# Nanobody substitutions against ribosomal protein bS6

The target was small ribosomal subunit protein bS6 from Chloroflexota.

Target sequence: MGNLNEYELMWIIGTSDEDGLSKKLNNNLKKQVEDAGGSIGVLEDYGRRTLAHIIEGQKEGNYFLSRFSLDSSKISQVENEIRRESKIIRHLLTKVDSSKPLLTPNKMDDVPERNKRGK

Starting nanobody, numbered sequentially like the target: QVQLVESGGGLVQAGGSLRLACIASGRSVNSFNMAWFRQAPGKEREFVAAIRAGSDNTYYGESVKGRFTISRDNAKNTVYLQMNRLKPEDTAVYFCAATEDTLVISRNPEGTDFWGQGTQVTVSS

All structures and effects on binding here came from a prediction model, and none was measured.

## Val104Trp

A first look at Val104Trp predicted much weaker binding. Val104, in the binder's CDR3 loop, had rested against Leu43 in a strand of the target. With tryptophan, the model could not place the binder reliably. The large indole ring probably needed more room than this position offered.

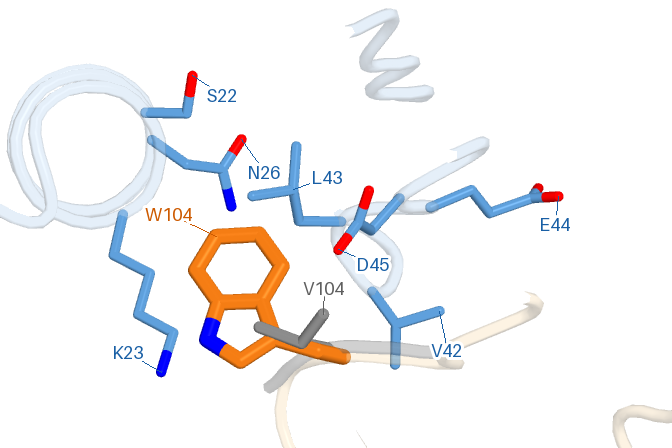
Val104Trp laid onto the earlier design's pose near target Leu43 and Asp45, with the old side chain in gray, the new one in orange and target residues in blue. Dashes in these pictures mark polar contacts in a single prediction; the discussion ignores those that don't recur across predictions.

## Thr102Trp

Taken alone, Thr102Trp was expected to bind far less tightly than the running best. Thr102 in CDR3 had only grazed target Val42, and the candidate had no dependable binding arrangement. So slight a contact explained little, although the added bulk may have disturbed the loop.

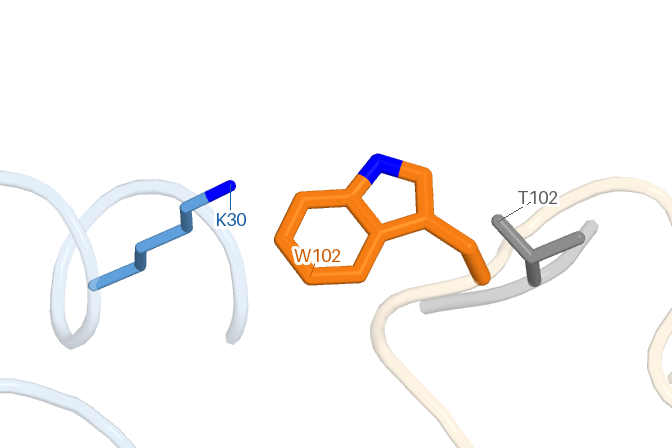
Thr102Trp with target Lys30.

## Asn30Arg/Phe32Leu/Arg52Leu/Glu100Gly

Swapping in Asn30Arg/Phe32Leu/Arg52Leu/Glu100Gly gave a much weaker predicted binder. Of these binder residues, only Arg52 in CDR2 had consistently touched the target, at Val42. Asn30 and Phe32 in CDR1 and Glu100 in CDR3 might instead have supported the loops' shapes. No credible complex emerged, and no single substitution could be blamed.

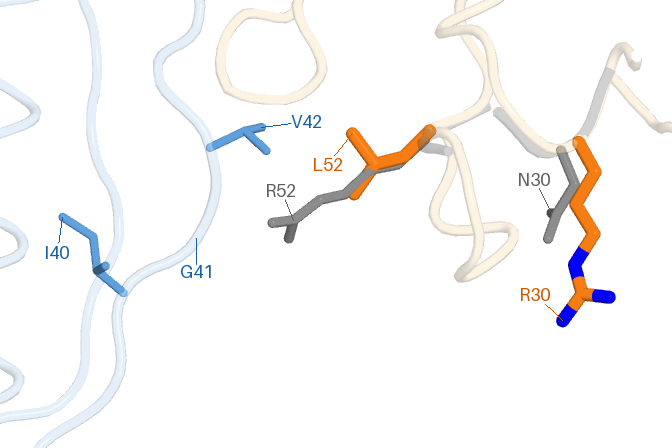
Arg52Leu and Asn30Arg with target Ile40, Gly41 and Val42.

## Arg52Leu

Arg52Leu was evaluated by itself, and the resulting binder was predicted to be about as tight as the running best. Leucine lay against target Val42 just as arginine had, suggesting that a hydrocarbon surface sufficed there without a positive charge. The preceding failure therefore seemed to involve the other substitutions, alone or in combination with this one.

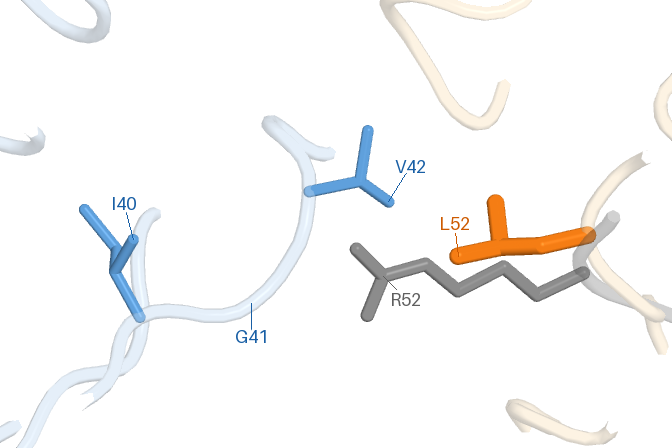
Arg52Leu beside target Val42 and Gly41.

## Arg52Asn/Leu103Glu/Arg107Ser/Asn108Lys

The computed effect of Arg52Asn/Leu103Glu/Arg107Ser/Asn108Lys was a severe loss of binding. Every position had touched the target: Arg52 at Val42 and, in CDR3, Leu103 through a backbone hydrogen bond to Leu43, Arg107 along Glu44 to Tyr46, and Asn108 at Gly47.

The candidate's placement was too uncertain to read contacts from. Serine could not reproduce Arg107's salt bridge to Glu44, and Glu103 brought charge to a formerly hydrophobic position, but neither effect was isolated.

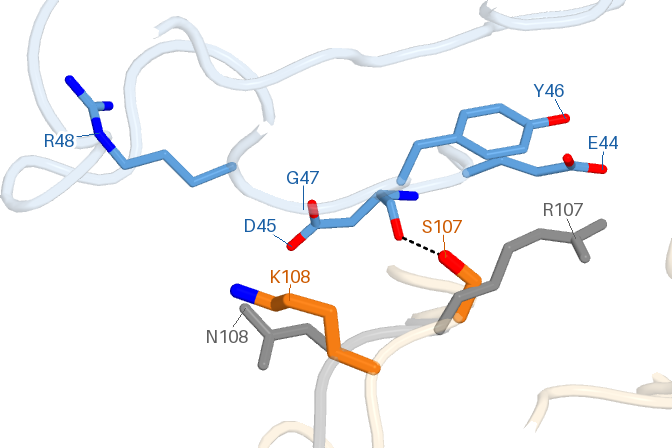
Arg107Ser and Asn108Lys along target Glu44 to Arg48.

## Val104Phe

On its own, Val104Phe was predicted to bind far more weakly than the running best. As with tryptophan, the modelled complex became unreliable once an aromatic ring replaced the valine touching target Leu43. The two results suggested limited space, or a need for valine's branched shape, which favors an extended backbone.

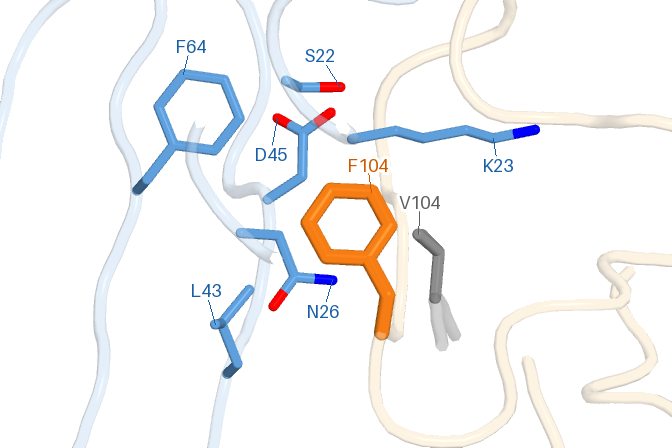
Val104Phe near target Asn26, Leu43 and Phe64.

## Asp101Ala/Ile105Leu/Ser106Pro/Arg107Ile

With Asp101Ala/Ile105Leu/Ser106Pro/Arg107Ile in CDR3, the binder ended up much weaker in the prediction. Asp101 had formed a salt bridge with target Lys23, and Ser106 a hydrogen bond with Asp45. The backbone of Ile105 had bonded to Leu43 and Asp45, and that of Arg107 to Asp45, much as neighboring strands pair in a sheet.

No trustworthy pose remained. Proline fits poorly within strands, and the salt bridges to Lys23 and Glu44 were no longer possible, so several explanations competed.

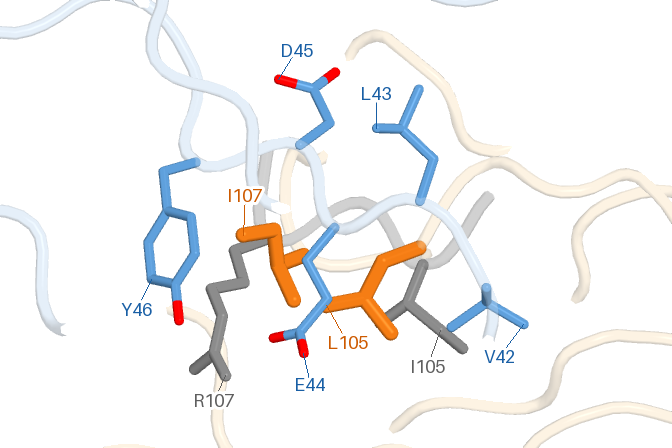
Ile105Leu and Arg107Ile laid onto the earlier design's pose along target Val42 to Tyr46.

## Tyr59Ser

The next candidate, Tyr59Ser, had about the same predicted affinity as the running best. Tyr59 in CDR2 had leaned on target Val42 and Glu44, whereas serine hydrogen-bonded to Glu44.

Elsewhere, Leu103 gained packing with target Asn26, Lys30 and Leu43 but lost its backbone bond to Leu43. The Arg52 contact with Val42 and the Asp101 salt bridge also disappeared. Gains and losses apparently balanced, and Tyr59 was retained.

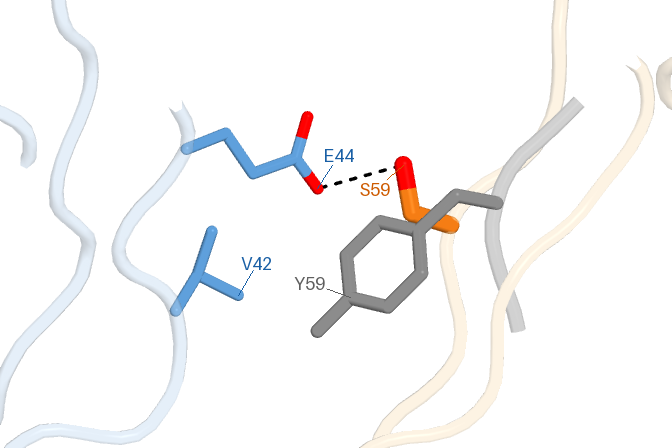
Tyr59Ser with target Val42 and Glu44.

## Arg107Trp

Arg107Trp appeared to hurt predicted binding. Tryptophan preserved the backbone bond to target Asp45 and the packing against Tyr46, but it replaced the Glu44 salt bridge with a hydrogen bond. Asp101 also lost its salt bridge to Lys23. New contacts from Arg52 to target Gly41 and from Leu103 to Asn26 did not compensate. A positive side chain presumably suited this acidic stretch better than a neutral ring.

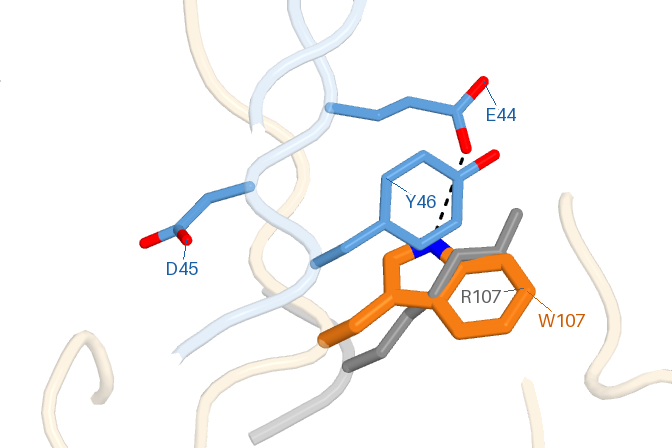
Arg107Trp with target Glu44, Asp45 and Tyr46.

## Leu103Phe

As a single substitution, Leu103Phe was expected to bind more tightly than the running best. Leucine's only steady contact had been its backbone bond to target Leu43. Phenylalanine kept that bond and settled among helical Asn26 and Lys30, loop residues Ile40, Gly41 and Val42, and Leu43 itself.

The ring probably filled a hollow between helix and strand that leucine had underused. Arg52 also gained a hydrogen bond to the Gly41 backbone, while Val104 slipped away from Leu43. This candidate became the running best.

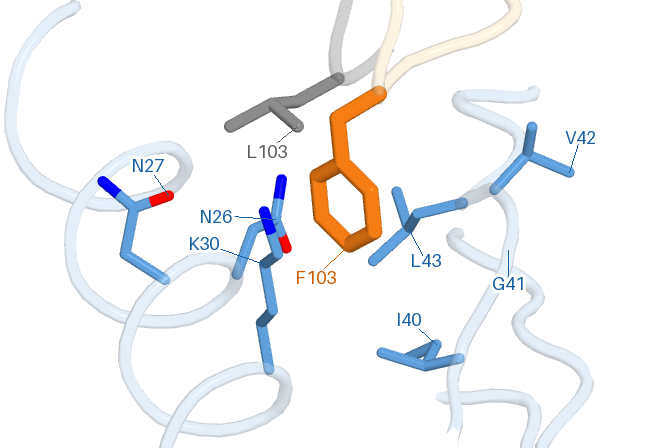
Leu103Phe among target Asn26, Lys30 and Ile40 to Leu43.

## Phe103Val

Putting in Phe103Val left a much weaker predicted binder. Valine kept the backbone bond to target Leu43, but of the ring's packing partners it reached only Ile40. Val104 returned to Leu43, and Ile105 lost Val42. Hydrophobicity alone seemed insufficient when the side chain was too short to span the hollow.

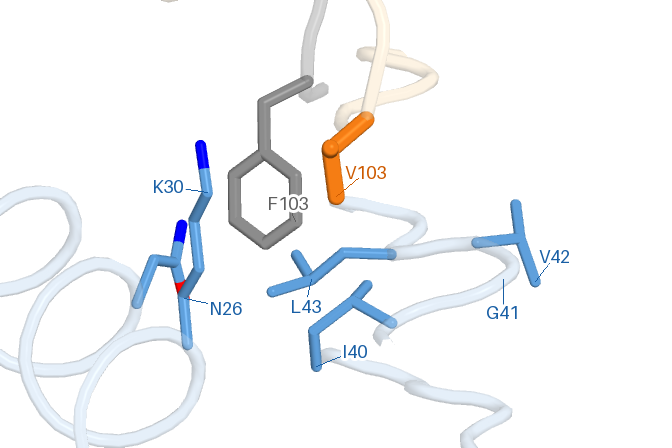
Phe103Val with target Asn26, Lys30, Ile40 and Leu43.

## Phe103Ile

When Phe103Ile was evaluated, the modelled binder was looser than the running best, though the drop was smaller than with valine. Isoleucine kept the backbone bond and reached target Lys30, Ile40 and Val42, but no longer packed against Asn26, Gly41 or Leu43. Tyr59 and Ile105 both lost Val42, while Val104 regained Leu43. The comparison supported a preference for a large side chain, and Phe103 stayed.

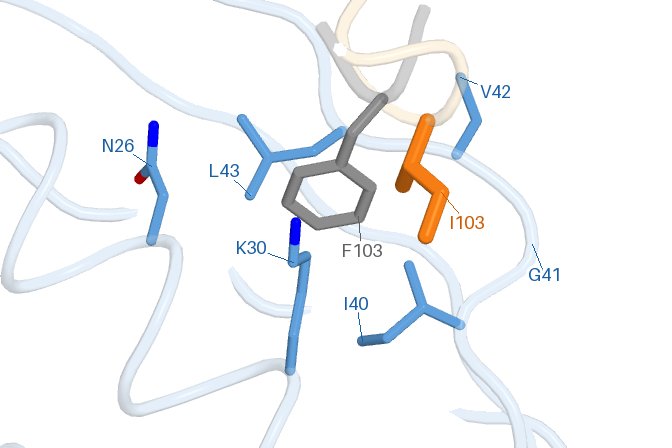
Phe103Ile with target Lys30, Ile40 and Val42.

## Arg52Phe

The prediction for Arg52Phe was sharply reduced binding. Phenylalanine still touched target Val42 but gave up arginine's packing and hydrogen bond with Gly41. Tyr59 lost Val42 and Phe103 lost Gly41, although Val104 recovered Leu43 and hydrogen bonds appeared from Tyr59 to Glu44 and Ser106 to Asp45.

These mixed changes did not explain so large a drop. Since leucine had been tolerated in the starting design, the rigid ring's shape may have been the difficulty.

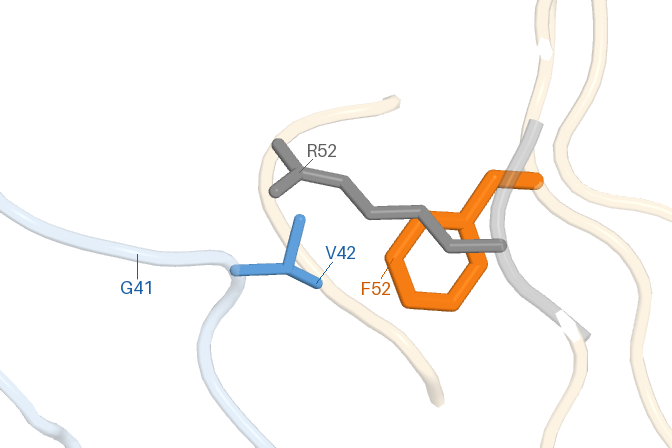
Arg52Phe beside target Gly41 and Val42.

## Arg107Pro

By itself, Arg107Pro was computed to bind far less tightly than the running best. Arginine had paired with target Glu44, bonded to the Asp45 backbone and rested on Tyr46, whereas the proline candidate found no convincing pose. Proline lacks both the charge and a backbone amide hydrogen. It probably disrupted the strand pairing that tryptophan had preserved, which would explain the heavier penalty.

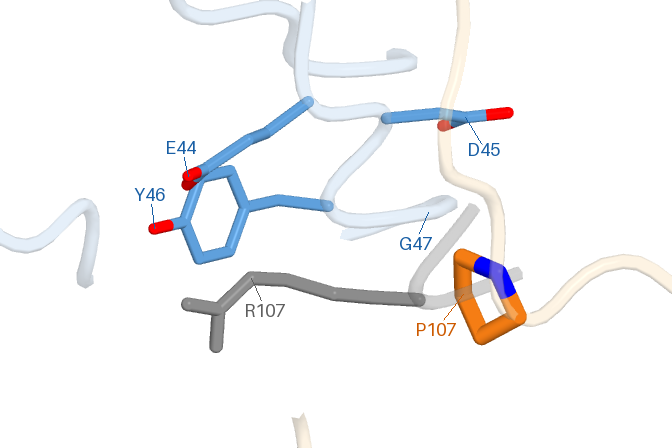
Arg107Pro with target Glu44 to Gly47.

## Thr112Tyr

With Thr112Tyr swapped in, the binder was predicted to hold about as well as the running best. Neither residue at this CDR3 position made lasting contact with the target. Elsewhere, Val104 regained Leu43 and Ser106 engaged Asp45, while Arg52 lost its Gly41 hydrogen bond and Phe103 lost Gly41 and Val42. The reshuffling brought no clear benefit, and the substitution was not adopted here.

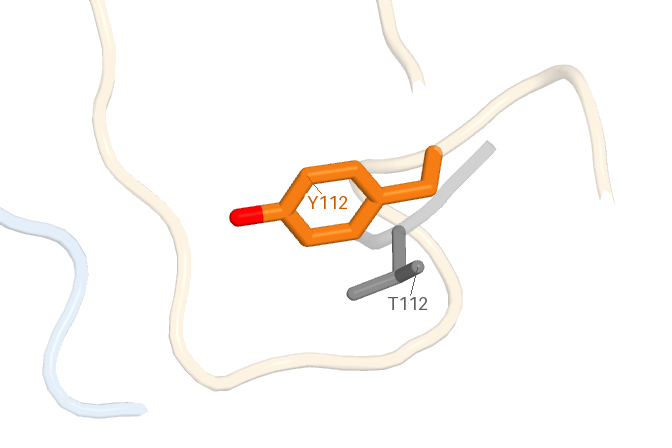
Thr112Tyr, with no target residue close enough to be drawn.

## Arg52Asn/Ala53Gly/Glu100Asp/Thr112Tyr

The combination Arg52Asn/Ala53Gly/Glu100Asp/Thr112Tyr gave a tighter predicted binder than the running best. Asn52 kept the contact with target Val42 but let go of Gly41. Positions 53 in CDR2 and 100 and 112 in CDR3 had no steady target contact before or after.

Val104 regained Leu43 and Ser106 bonded to Asp45, while Tyr59 lost Val42 and Phe103 lost Gly41 and Val42. Much the same shifts had accompanied Thr112Tyr alone, so the contacts did not account for the gain. Altered loop shape was a possibility, but no individual substitution could be credited. All four were carried forward into the new running best.

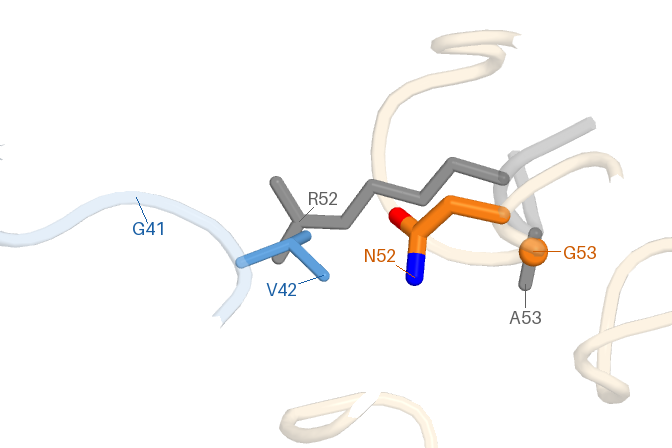
Arg52Asn and Ala53Gly with target Gly41 and Val42.

## Ser55Ala

Ser55Ala looked neutral for predicted binding. Ser55 in CDR2 had just brushed target Val42, and alanine made no persistent contact. The hydroxyl group seemed to contribute little at this edge of the interface, and the running best kept its serine.

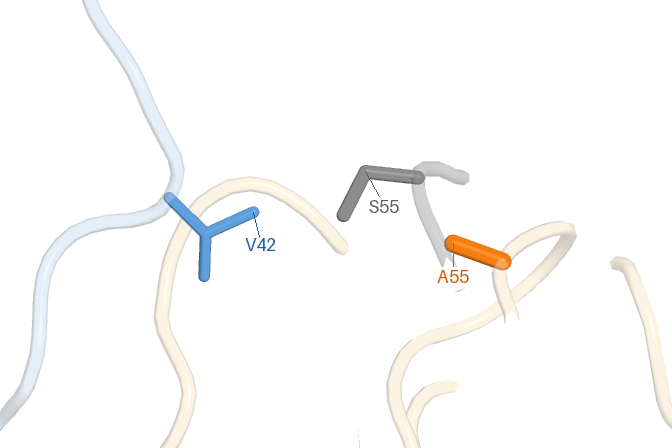
Ser55Ala near target Val42.

## Asn52Asp/Ser55Ala/Tyr59Phe/Val104Thr

Taken together, Asn52Asp/Ser55Ala/Tyr59Phe/Val104Thr was expected to bind far less tightly than the running best. Asp52 only skimmed target Val42, Ala55 had no steady contact, and Phe59 retained the packing against Glu44. Thr104 traded valine's contact with Leu43 for faint touches on Lys23, Leu43 and Asp45.

Adding charge or polarity beside the target's hydrophobic Val42 and Leu43 was a plausible cause. However, only Ser55Ala had been tried separately, so the loss could not be assigned to one position.

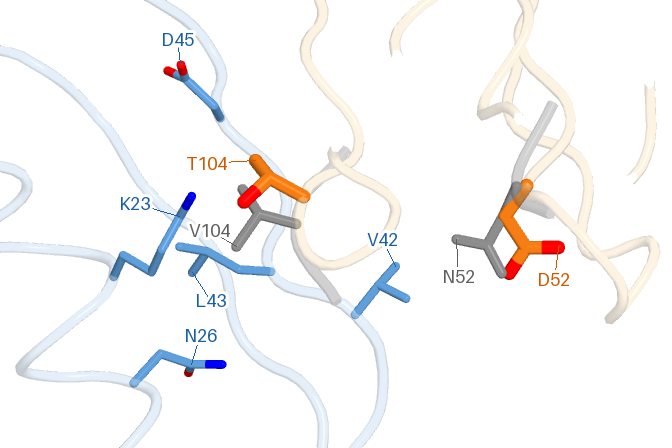
Val104Thr and Asn52Asp with target Lys23, Val42, Leu43 and Asp45.

## The final design

The best design overall carried Leu103Phe together with Arg52Asn/Ala53Gly/Glu100Asp/Thr112Tyr. It was predicted to bind far better than the starting nanobody, with moderate confidence in the modelled interface.

Final sequence: QVQLVESGGGLVQAGGSLRLACIASGRSVNSFNMAWFRQAPGKEREFVAAINGGSDNTYYGESVKGRFTISRDNAKNTVYLQMNRLKPEDTAVYFCAATDDTFVISRNPEGYDFWGQGTQVTVSS

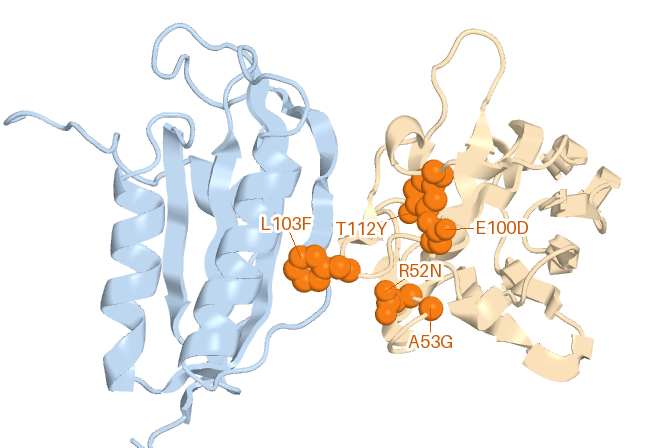
The final complex, with the target in pale blue, the binder in pale orange and the side chains that differ from the start as orange spheres.

## What this target wanted from a binder

The predictions favored a CDR3 running alongside the target's strand, with the backbone of binder residues 103, 105 and 107 bonded to target Leu43 and Asp45. Position 103 did best with a large aromatic side chain: phenylalanine reached target Asn26, Lys30, Ile40 and Leu43, and outperformed leucine, isoleucine and valine. Its neighbor at 104 was best left as a compact, hydrophobic valine against Leu43.

Position 107 favored arginine, which offered a charge to target Glu44 and packing to Tyr46. In the final model, Ile105 lay against Val42 and Glu44, while the small polar Ser106 and Asn108 hydrogen-bonded to Asp45, although none of these three was varied alone.

CDR2 was more accommodating. Position 52 covered target Val42 with arginine, leucine or, in the final combination, asparagine. Position 59 met Glu44 with either tyrosine or serine.

The predictions argued against aromatic rings at binder positions 52 and 104, tryptophan at 102, smaller aliphatic residues at 103, and proline or tryptophan at 107. Aspartate at 52 and threonine at 104 remained suspect, but only as parts of an unfavorable combination.